# Designing a minibinder for a Halonotius response regulator

The target is a response regulator containing CheY-like receiver, AAA-type ATPase and DNA-binding domains, from an unclassified Halonotius; the sequence may cover only part of the protein.

Target sequence: MDSERERTILIVEDEQSLAALHAHHLQDDYEARVAFTGGEALVELTSDIDLVLLDRRMPGMSGDELLEHIDDWESDCQVIMVTAVDPDLDIIEMPLAGYLTKPVSKEELLTAVEQAFLIDDYEHLVSEYYETRKKYATLTAEFSPTEIDDERFDDLASRIDELEVEMNEILEQFPDDELRDAFRGIHESA

Starting binder, a 66-residue miniprotein: SEDLRERLIEAVRRLHDLLERIGDPAADLGGDELDDFEEEIEDMMEEFRNGFVAYFRFRRRERRRR

A model of the two together, with the target as the first chain:
């Protein structure tokens, strides 16, 4: 069984004392790395970076420009934008997992990061659930029970059950009761 | 504010309804029929993410005003 590894966060912030503060806040729960410029961030972005905490306004390459590079790269990492200015309507079009307005408390930072990972985890589970259901449906439509390798069929059925449990466990962590109630109906259909 | 919450809940309900159709053995969906849902799943997951980010950003701003 694959054990959950510690998530790695790249902090992109040109103010070194603030970058160190963010890293200090995150280090108990995550591996924190720091880049002080957009150029350094592009070099530090590797497949093991799970989330980028990105200052929107930086000298040279701005946070908006770096976000475009990350999006063009089709990287799997999540991005939380941090800035001194309240966001406007353009945030709706940005591929962001969160948006924080300075000053950011430790609680706000940890909450935003935890929520970004919860959403990301749920999306990956939904994608796997869809693909696994598709494989299962293909097998049952094209082969009789005697033609299907019992172990492969049983493995797919077991994985579907596991995914339903995992999705429900993430729902238990959502902070809104009404939202949790909407998700809980997924496994209770007639 | 209230509109954002309602939009998020509706996105969740639509994703839930789609997953229920995919998982319903009575629907008798084959692999080809399930392929037709791939884009709809991707679209609904994107709506869910965007709604979630907008709603919980708004909720944090309300807490700060208190």
């Amino acid at each position: 069984m694959d054990s959950e590894r510690e998530r790695t966060i790249l902090i992109v912030e040109d103010e070194q004392s603030l970058a160190a503060l963010h890293a200090h806040h995150l280090q108990d729960d995550y591996e924190a790395r720091v880049a002080f410029t957009g150029g350094e961030a592009l070099v530090e972005l590797t497949s093991d970076i799970d989330l980028v905490l990105l200052d929107r306004r930086m000298p040279g390459m701005s946070g908006d420009e770096l976000l475009e590079h990350i999006d063009d790269w089709e990287s799997d990492c999540q991005v939380i934008m941090v800035t001194a200015v309240d966001p406007d309507l353009d945030i709706i079009e940005m591929p962001l997992a969160g948006y924080l307005t300075k000053p950011v408390s430790k609680e706000e930072l940890l909450t935003a990061v935890e929520q970004a990972f919860l959403i990301d985890d749920y999306e990956h589970l939904v994608s796997e659930y869809y693909e696994t259901r598709k494989k299962y449906a293909t097998l049952t439509a094209e082969f009789s029970p005697t033609e299907i390798d019992d172990e492969r069929f049983d493995d797919l059925a077991s994985r579907i059950d596991e995914l339903e449990v995992e999705m429900n466990e993430i729902l238990e962590q959502f902070p809104d009761d009404e939202l949790r109630d909407a998700f809980r109906g997924i496994h209770e259909s007639a | 504010s209230e509109d954002l919450r309602e939009r998020l809940i509706e996105a969740v309900r639509r994703l839930h309804d789609l997953l229920e159709r995919i998982g319903d053995p009575a629907a008798d969906l084959g692999g080809d029929e399930l392929d037709d849902f791939e884009e709809e799943i991707e679209d609904m997951m994107e709506e869910f993410r965007n709604g979630f980010v907008a709603y919980f950003r708004f909720r944090r701003r309300e807490r700060r005003r208190r």

All structures and effects on binding described here are computer predictions, not laboratory measurements.

Candidate 1. The substitution M45->I changes a methionine in the binder's second helix that rests against target residues E123 and V126. Its likely effect is weaker predicted binding. The model no longer places the binder with confidence, so there are no new contacts to interpret. Isoleucine is also hydrophobic, but it branches close to the backbone and may lack the reach and flexibility this spot needs. M45 stays.

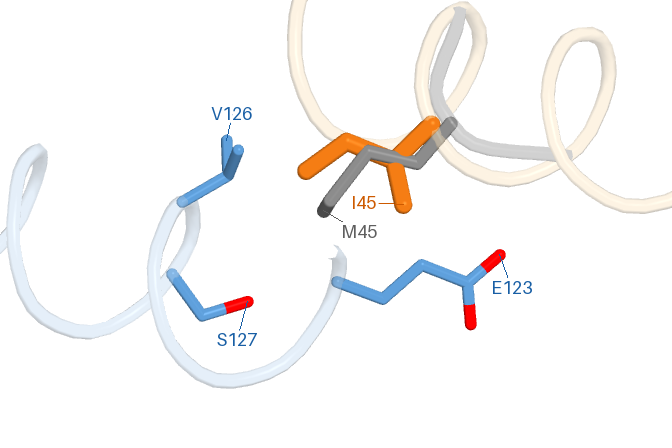
M45->I is overlaid on the earlier design's pose near target E123, V126 and S127, with the old side chain gray, the new one orange and target residues blue. In every panel, a dashed line is a polar contact in that particular model; the description keeps to bonds found in a majority of the models.

Candidate 2. R49->K alters a second-helix arginine that hydrogen-bonds to target Q78, lies against I119 and forms a salt bridge with E123. When this substitution is modeled, the complex is about as stable as before. Lysine loses the bond to Q78 but keeps the other interactions, suggesting that a positive charge on a long stalk supplies what matters. With no clear gain, R49 is retained.

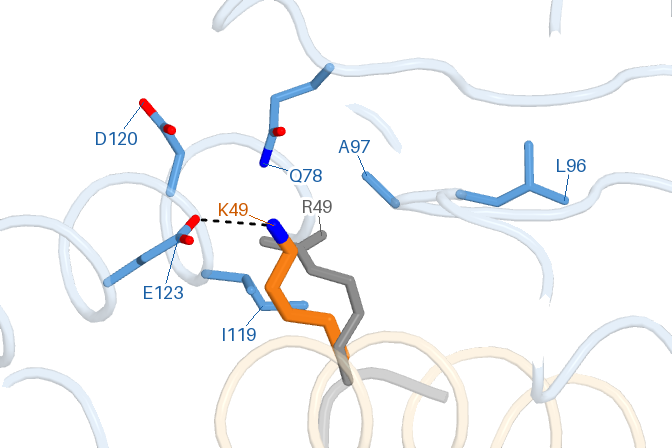
R49->K is shown with target residues including Q78, I119 and E123.

Candidate 3. G23->R adds a long, charged side chain to the first helix, where glycine only grazes target Y129 and R133. Predicted binding after the substitution is weaker, and no reliable bound arrangement emerges. There may be little room for a side chain here, and a positive charge beside the target's R133 could add repulsion. The glycine is kept.

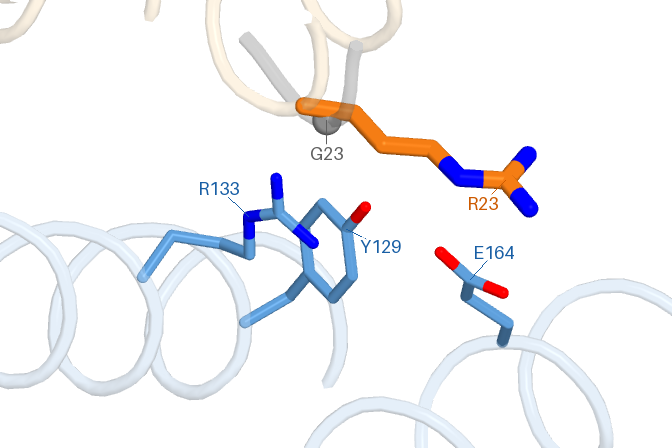
G23->R is shown with target Y129, R133 and E164.

Candidate 4. F56->H replaces a second-helix phenylalanine that sits against target Q115 and P175. In the model, it seems to diminish affinity, leaving the binder's position uncertain. Histidine preserves a flat ring, but a smaller and more polar one, so the site probably depends on broad nonpolar surface. F56 remains.

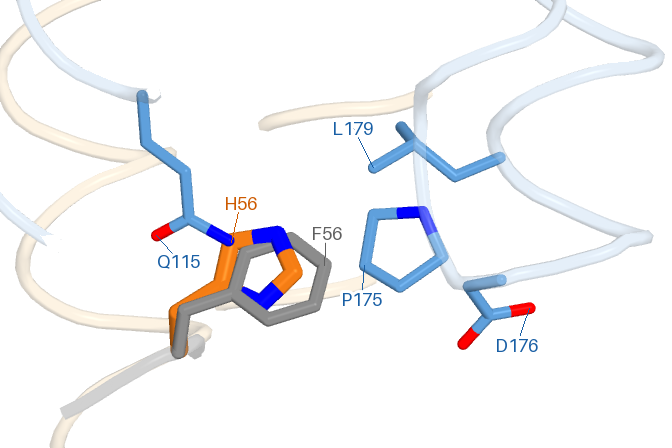
F56->H is shown with target Q115, P175, D176 and L179.

Candidate 5. R49->F returns to the binder arginine that contacts target Q78, I119 and E123. Binding is evaluated for this substitution, which is predicted to hurt it. The model finds no convincing way to seat the variant. Phenylalanine could in principle cover I119, but it cannot pair with E123. Since lysine is tolerated, losing the charge is a plausible cause, although the rigid ring may also fit poorly. R49 stays.

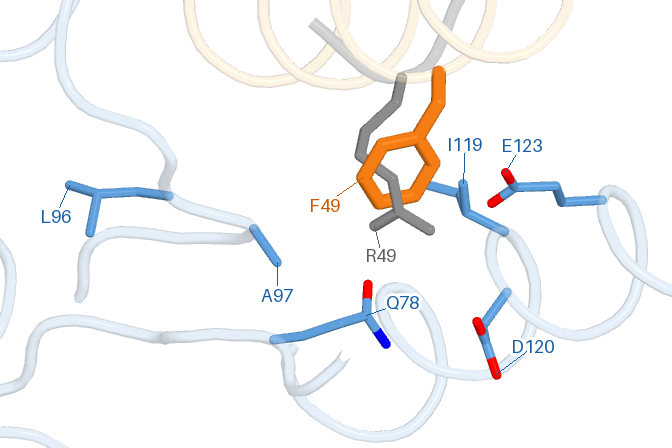
R49->F is shown with target residues including Q78, I119 and E123.

Candidate 6. R60->M changes an arginine late in the second helix that leans on target L100. The substitution renders the modeled binder stickier toward the target. Methionine lies against target E108, while binder F56 gains contact with T111 and A112, and binder Y55 with D176. The arginine had no salt bridge to give up, and a slimmer, uncharged side chain may let this stretch of helix settle more closely. This candidate becomes the best design so far.

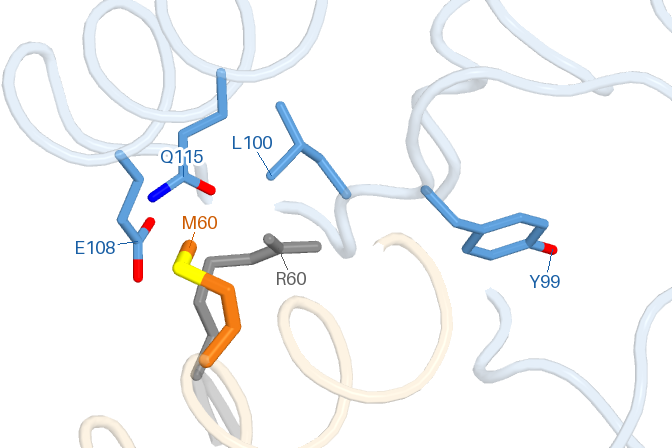
R60->M is shown with target Y99, L100, E108 and Q115.

Candidate 7. G23->V puts a compact, branched side chain on the first helix, where the glycine now just brushes target R133. The likely effect is that computed binding gets weaker. Valine does touch target Y129 and R133, but binder M45 loses contact with Y122 and binder R49 with I119. Together with the arginine result, this suggests that bulk at position 23 disturbs the fit elsewhere. G23 is retained.

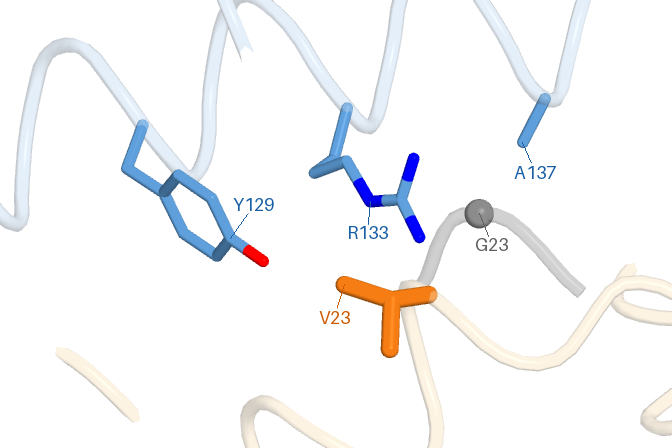
G23->V is shown with target Y129, R133 and A137.

Candidate 8. L34->M changes a second-helix leucine that makes only slight contact with target Y130 in the best design so far. When it is modeled, the complex is destabilized. Yet methionine lies against target Y130 and K134, with a backbone hydrogen bond to Y130, and binder I9 gains contact with E178. These contacts do not explain the result, a reminder that touching more of the target need not improve a design. L34 stays.

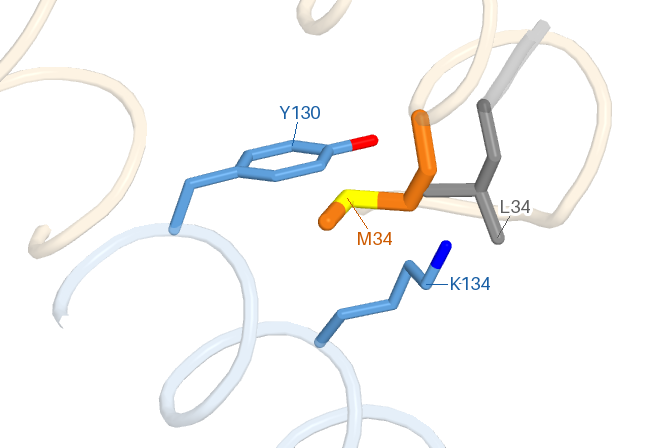
L34->M is shown with target Y130 and K134.

Candidate 9. R64->I replaces an arginine near the binder's C-terminus that hydrogen-bonds to the backbone of target T101 and P103 and forms a salt bridge with E108. Predicted binding after the substitution is far weaker, with no dependable placement of the binder. An isoleucine side chain offers neither hydrogen-bond donors nor charge, so it probably removes an anchor for this end of the helix. R64 is kept.

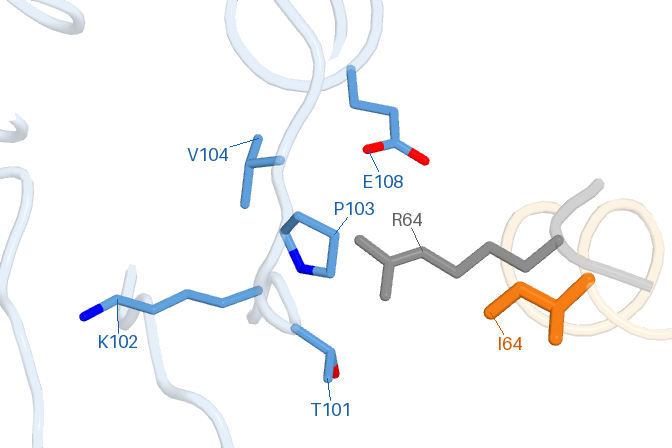
R64->I is overlaid on the earlier design's pose near target residues including T101, P103 and E108.

Candidate 10. R61->E reverses the charge of a second-helix residue that scarcely reaches target D86. The substitution seems to enhance predicted affinity. Glutamate itself only skims target T101, while a salt bridge appears far away between binder D35 and target K134. The local contacts offer no clear explanation, though an acid in the binder's arginine-rich tail might steady the helix by easing internal repulsion. E61 joins M60 in the best design so far.

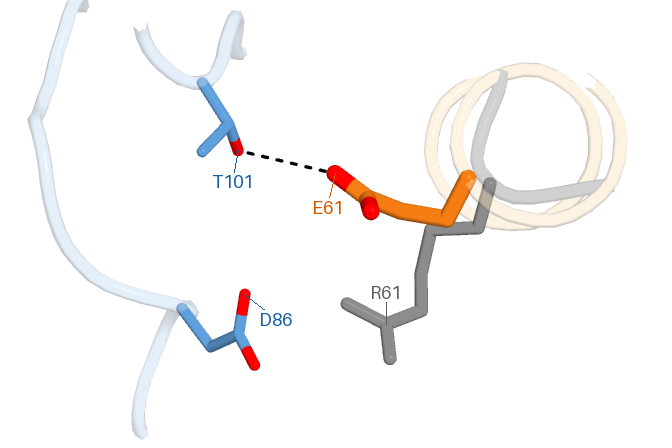
R61->E is shown with target D86 and T101.

Candidate 11. L19->N alters a first-helix leucine nestled against target V126, Y129 and M167. On evaluation, the substitution is predicted to hurt binding severely, and the model cannot settle on a complex. Asparagine is close to leucine in size, but its amide needs hydrogen-bond partners. Burying it against this largely hydrophobic patch is probably costly. L19 remains.

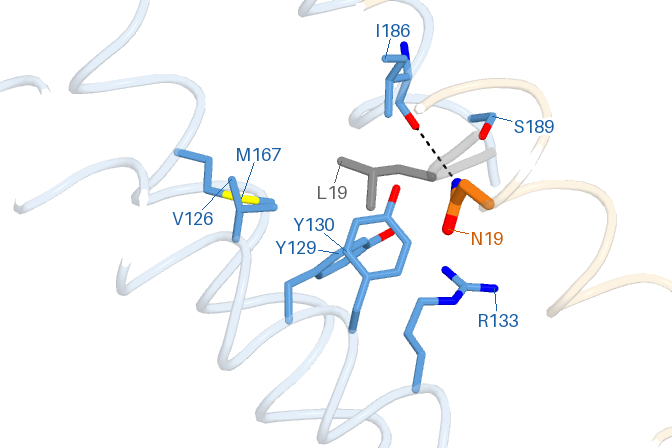
L19->N is shown with target residues including V126, Y129 and M167.

Candidate 12. E20->Q removes the charge from a first-helix glutamate that touches A190, the target's last residue. It leaves the modeled binder about as sticky toward the target as before. Glutamine makes no lasting target contact, while binder V53 picks up one with G98. Position 20 appears to be peripheral, with little riding on its charge. The substitution is not carried forward.

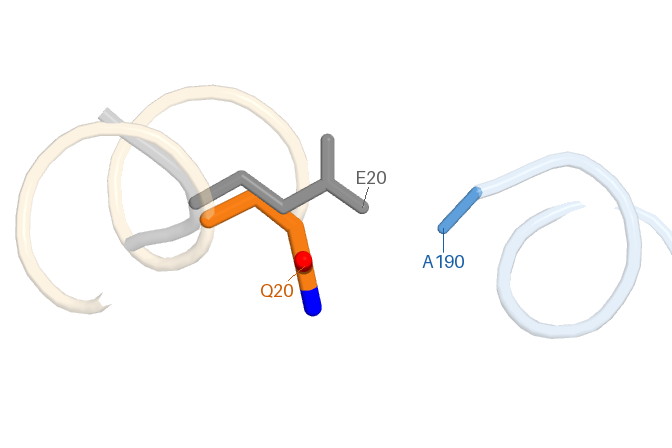
E20->Q is shown with target A190.

Candidate 13. F52->E exchanges a second-helix phenylalanine that presses against target Q115, I119 and F174 for an acid. The likely effect is that predicted binding gets much weaker. No trustworthy docked structure results. The substitution both removes a large ring and brings a charge up to the nonpolar I119 and F174, and either could undermine the interface. F52 stays.

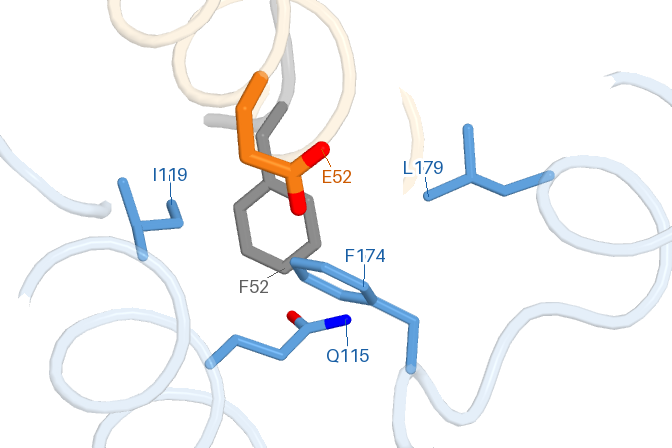
F52->E is shown with target Q115, I119, F174 and L179.

Candidate 14. V12->L lengthens a first-helix side chain that contacts target F183 and I186. When it is modeled, the complex is stabilized. Leucine keeps those partners and also reaches target Y122 and L171, apparently filling hydrophobic space that valine leaves open. Leucine also suits a helix better than valine does. L12 is adopted into the best design so far.

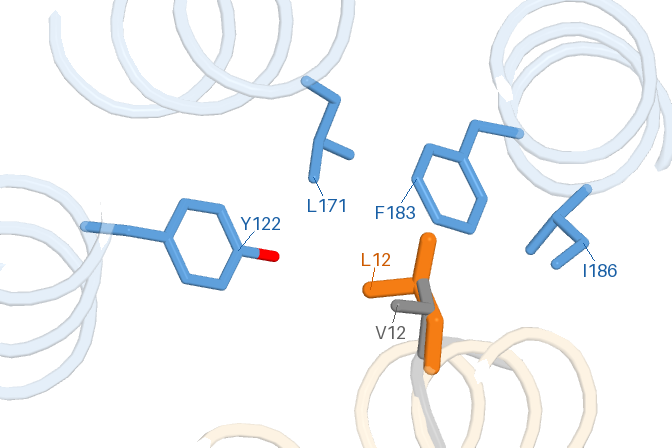
V12->L is shown with target Y122, L171, F183 and I186.

Candidate 15. L12->I swaps that leucine, now touching target Y122, L171, F183 and I186, for its isomer. Computed binding after the substitution is weaker. Isoleucine no longer reaches L171, and binder L19 and E20 lose their contacts with V126 and A190, respectively. Like valine, isoleucine branches next to the backbone, so the pocket seems to prefer leucine's shape as well as its size. L12 is kept.

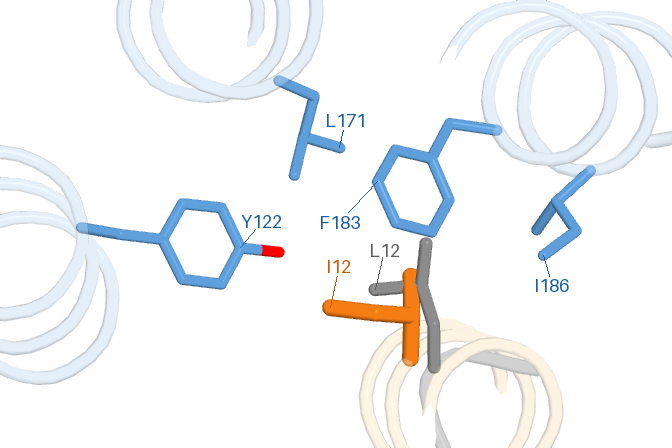
L12->I is shown with target Y122, L171, F183 and I186.

Candidate 16. E38->D shortens a second-helix acid that lies against target Y130. The substitution seems to leave predicted affinity essentially intact. Aspartate hydrogen-bonds to Y130 and forms a salt bridge with target K134, but sits near the like-charged E131. Binder I22 and F37 gain contacts, whereas D35 loses its own bridge to K134 and M45 loses touch with Y122. Gains and losses plausibly cancel, and E38 stays.

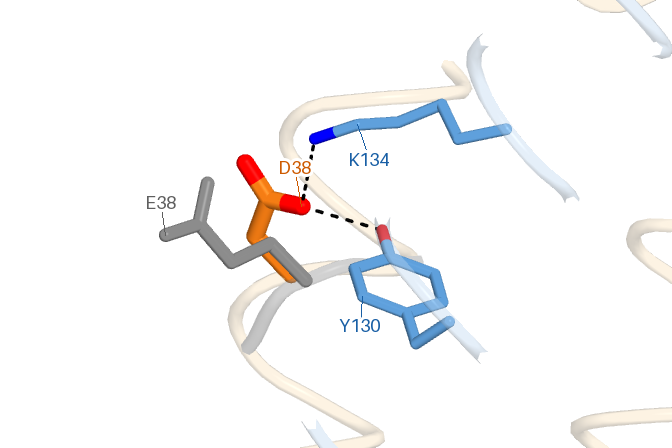
E38->D is shown with target Y130 and K134.

Candidate 17. F56->I revisits the binder phenylalanine, which now covers target T111, A112 and Q115. Evaluated in the model, the substitution hurts binding. Isoleucine retains only Q115, and binder M60 takes over the contacts with T111 and A112. Since neither a polar ring nor a smaller hydrophobic side chain serves as well, the site probably wants both the breadth and the nonpolar character of phenylalanine. F56 remains.

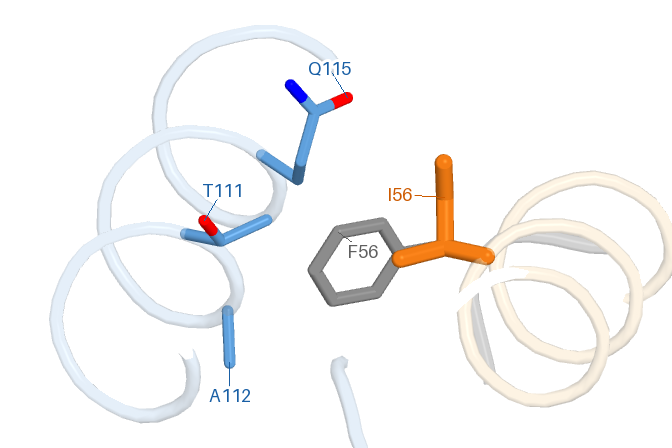
F56->I is shown with target T111, A112 and Q115.

Candidate 18. R57->T shortens a second-helix side chain that rests on target P87, I91 and Y99. It is predicted to render the binder stickier toward the target. Threonine keeps the same partners, while binder A54 gains contact with I92 and binder F58 with P87 and D88. A small, uncharged residue may let the helix approach this mostly nonpolar patch more closely. T57 is carried forward.

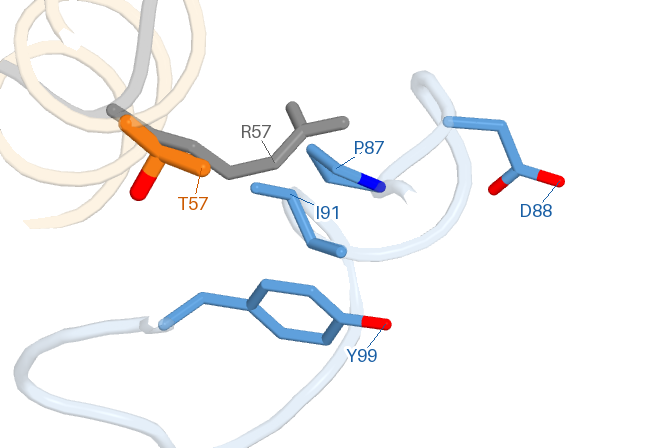
R57->T is shown with target P87, D88, I91 and Y99.

The best design overall combines V12->L, R57->T, R60->M and R61->E. It is predicted to bind far better than the starting design, and its interface is modeled with confidence.

Final sequence: SEDLRERLIEALRRLHDLLERIGDPAADLGGDELDDFEEEIEDMMEEFRNGFVAYFTFRMEERRRR

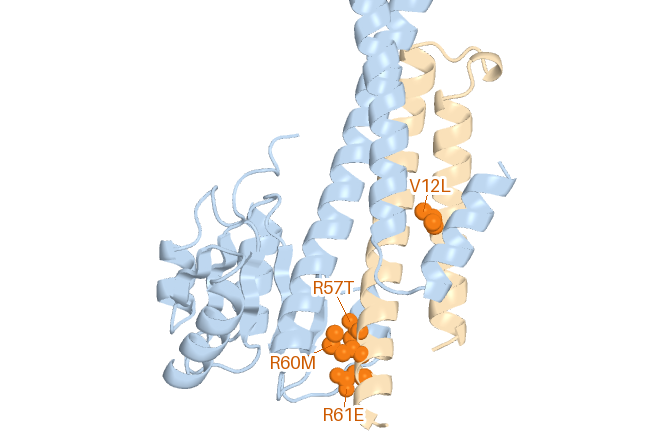
The whole final complex is shown with the target pale blue, the binder pale orange and the side chains that differ from the start as orange spheres.

For this target, the predictions favor a well-fitted hydrophobic core spread over both binder helices. On the first helix, leucine at position 12 reaches target L171, F183 and I186, and leucine at 19 covers V126 and Y129. On the second, a flexible methionine at 45 lies along I119, Y122, E123 and V126, while phenylalanines at 52 and 56 meet the surface around Q115, F174 and P175. Binder F48 also sits in this core, though no substitution tests it.

Positive charge is favored where it has a definite partner: arginine or lysine at binder position 49 for target E123, and arginine at 64 for E108 and the backbone of T101 and P103. The arginines at 57, 60 and 61 lack such pairings, and the model prefers threonine, methionine and glutamate there, the last for unclear reasons. Positions 20 and 38 tolerate conservative changes, while leucine is preferred to methionine at 34.

The predictions argue against polar or charged replacements at binder positions 19, 52 and 56, isoleucine at 12, 45 or 56, hydrophobic replacements for the charges at 49 and 64, and added bulk at G23.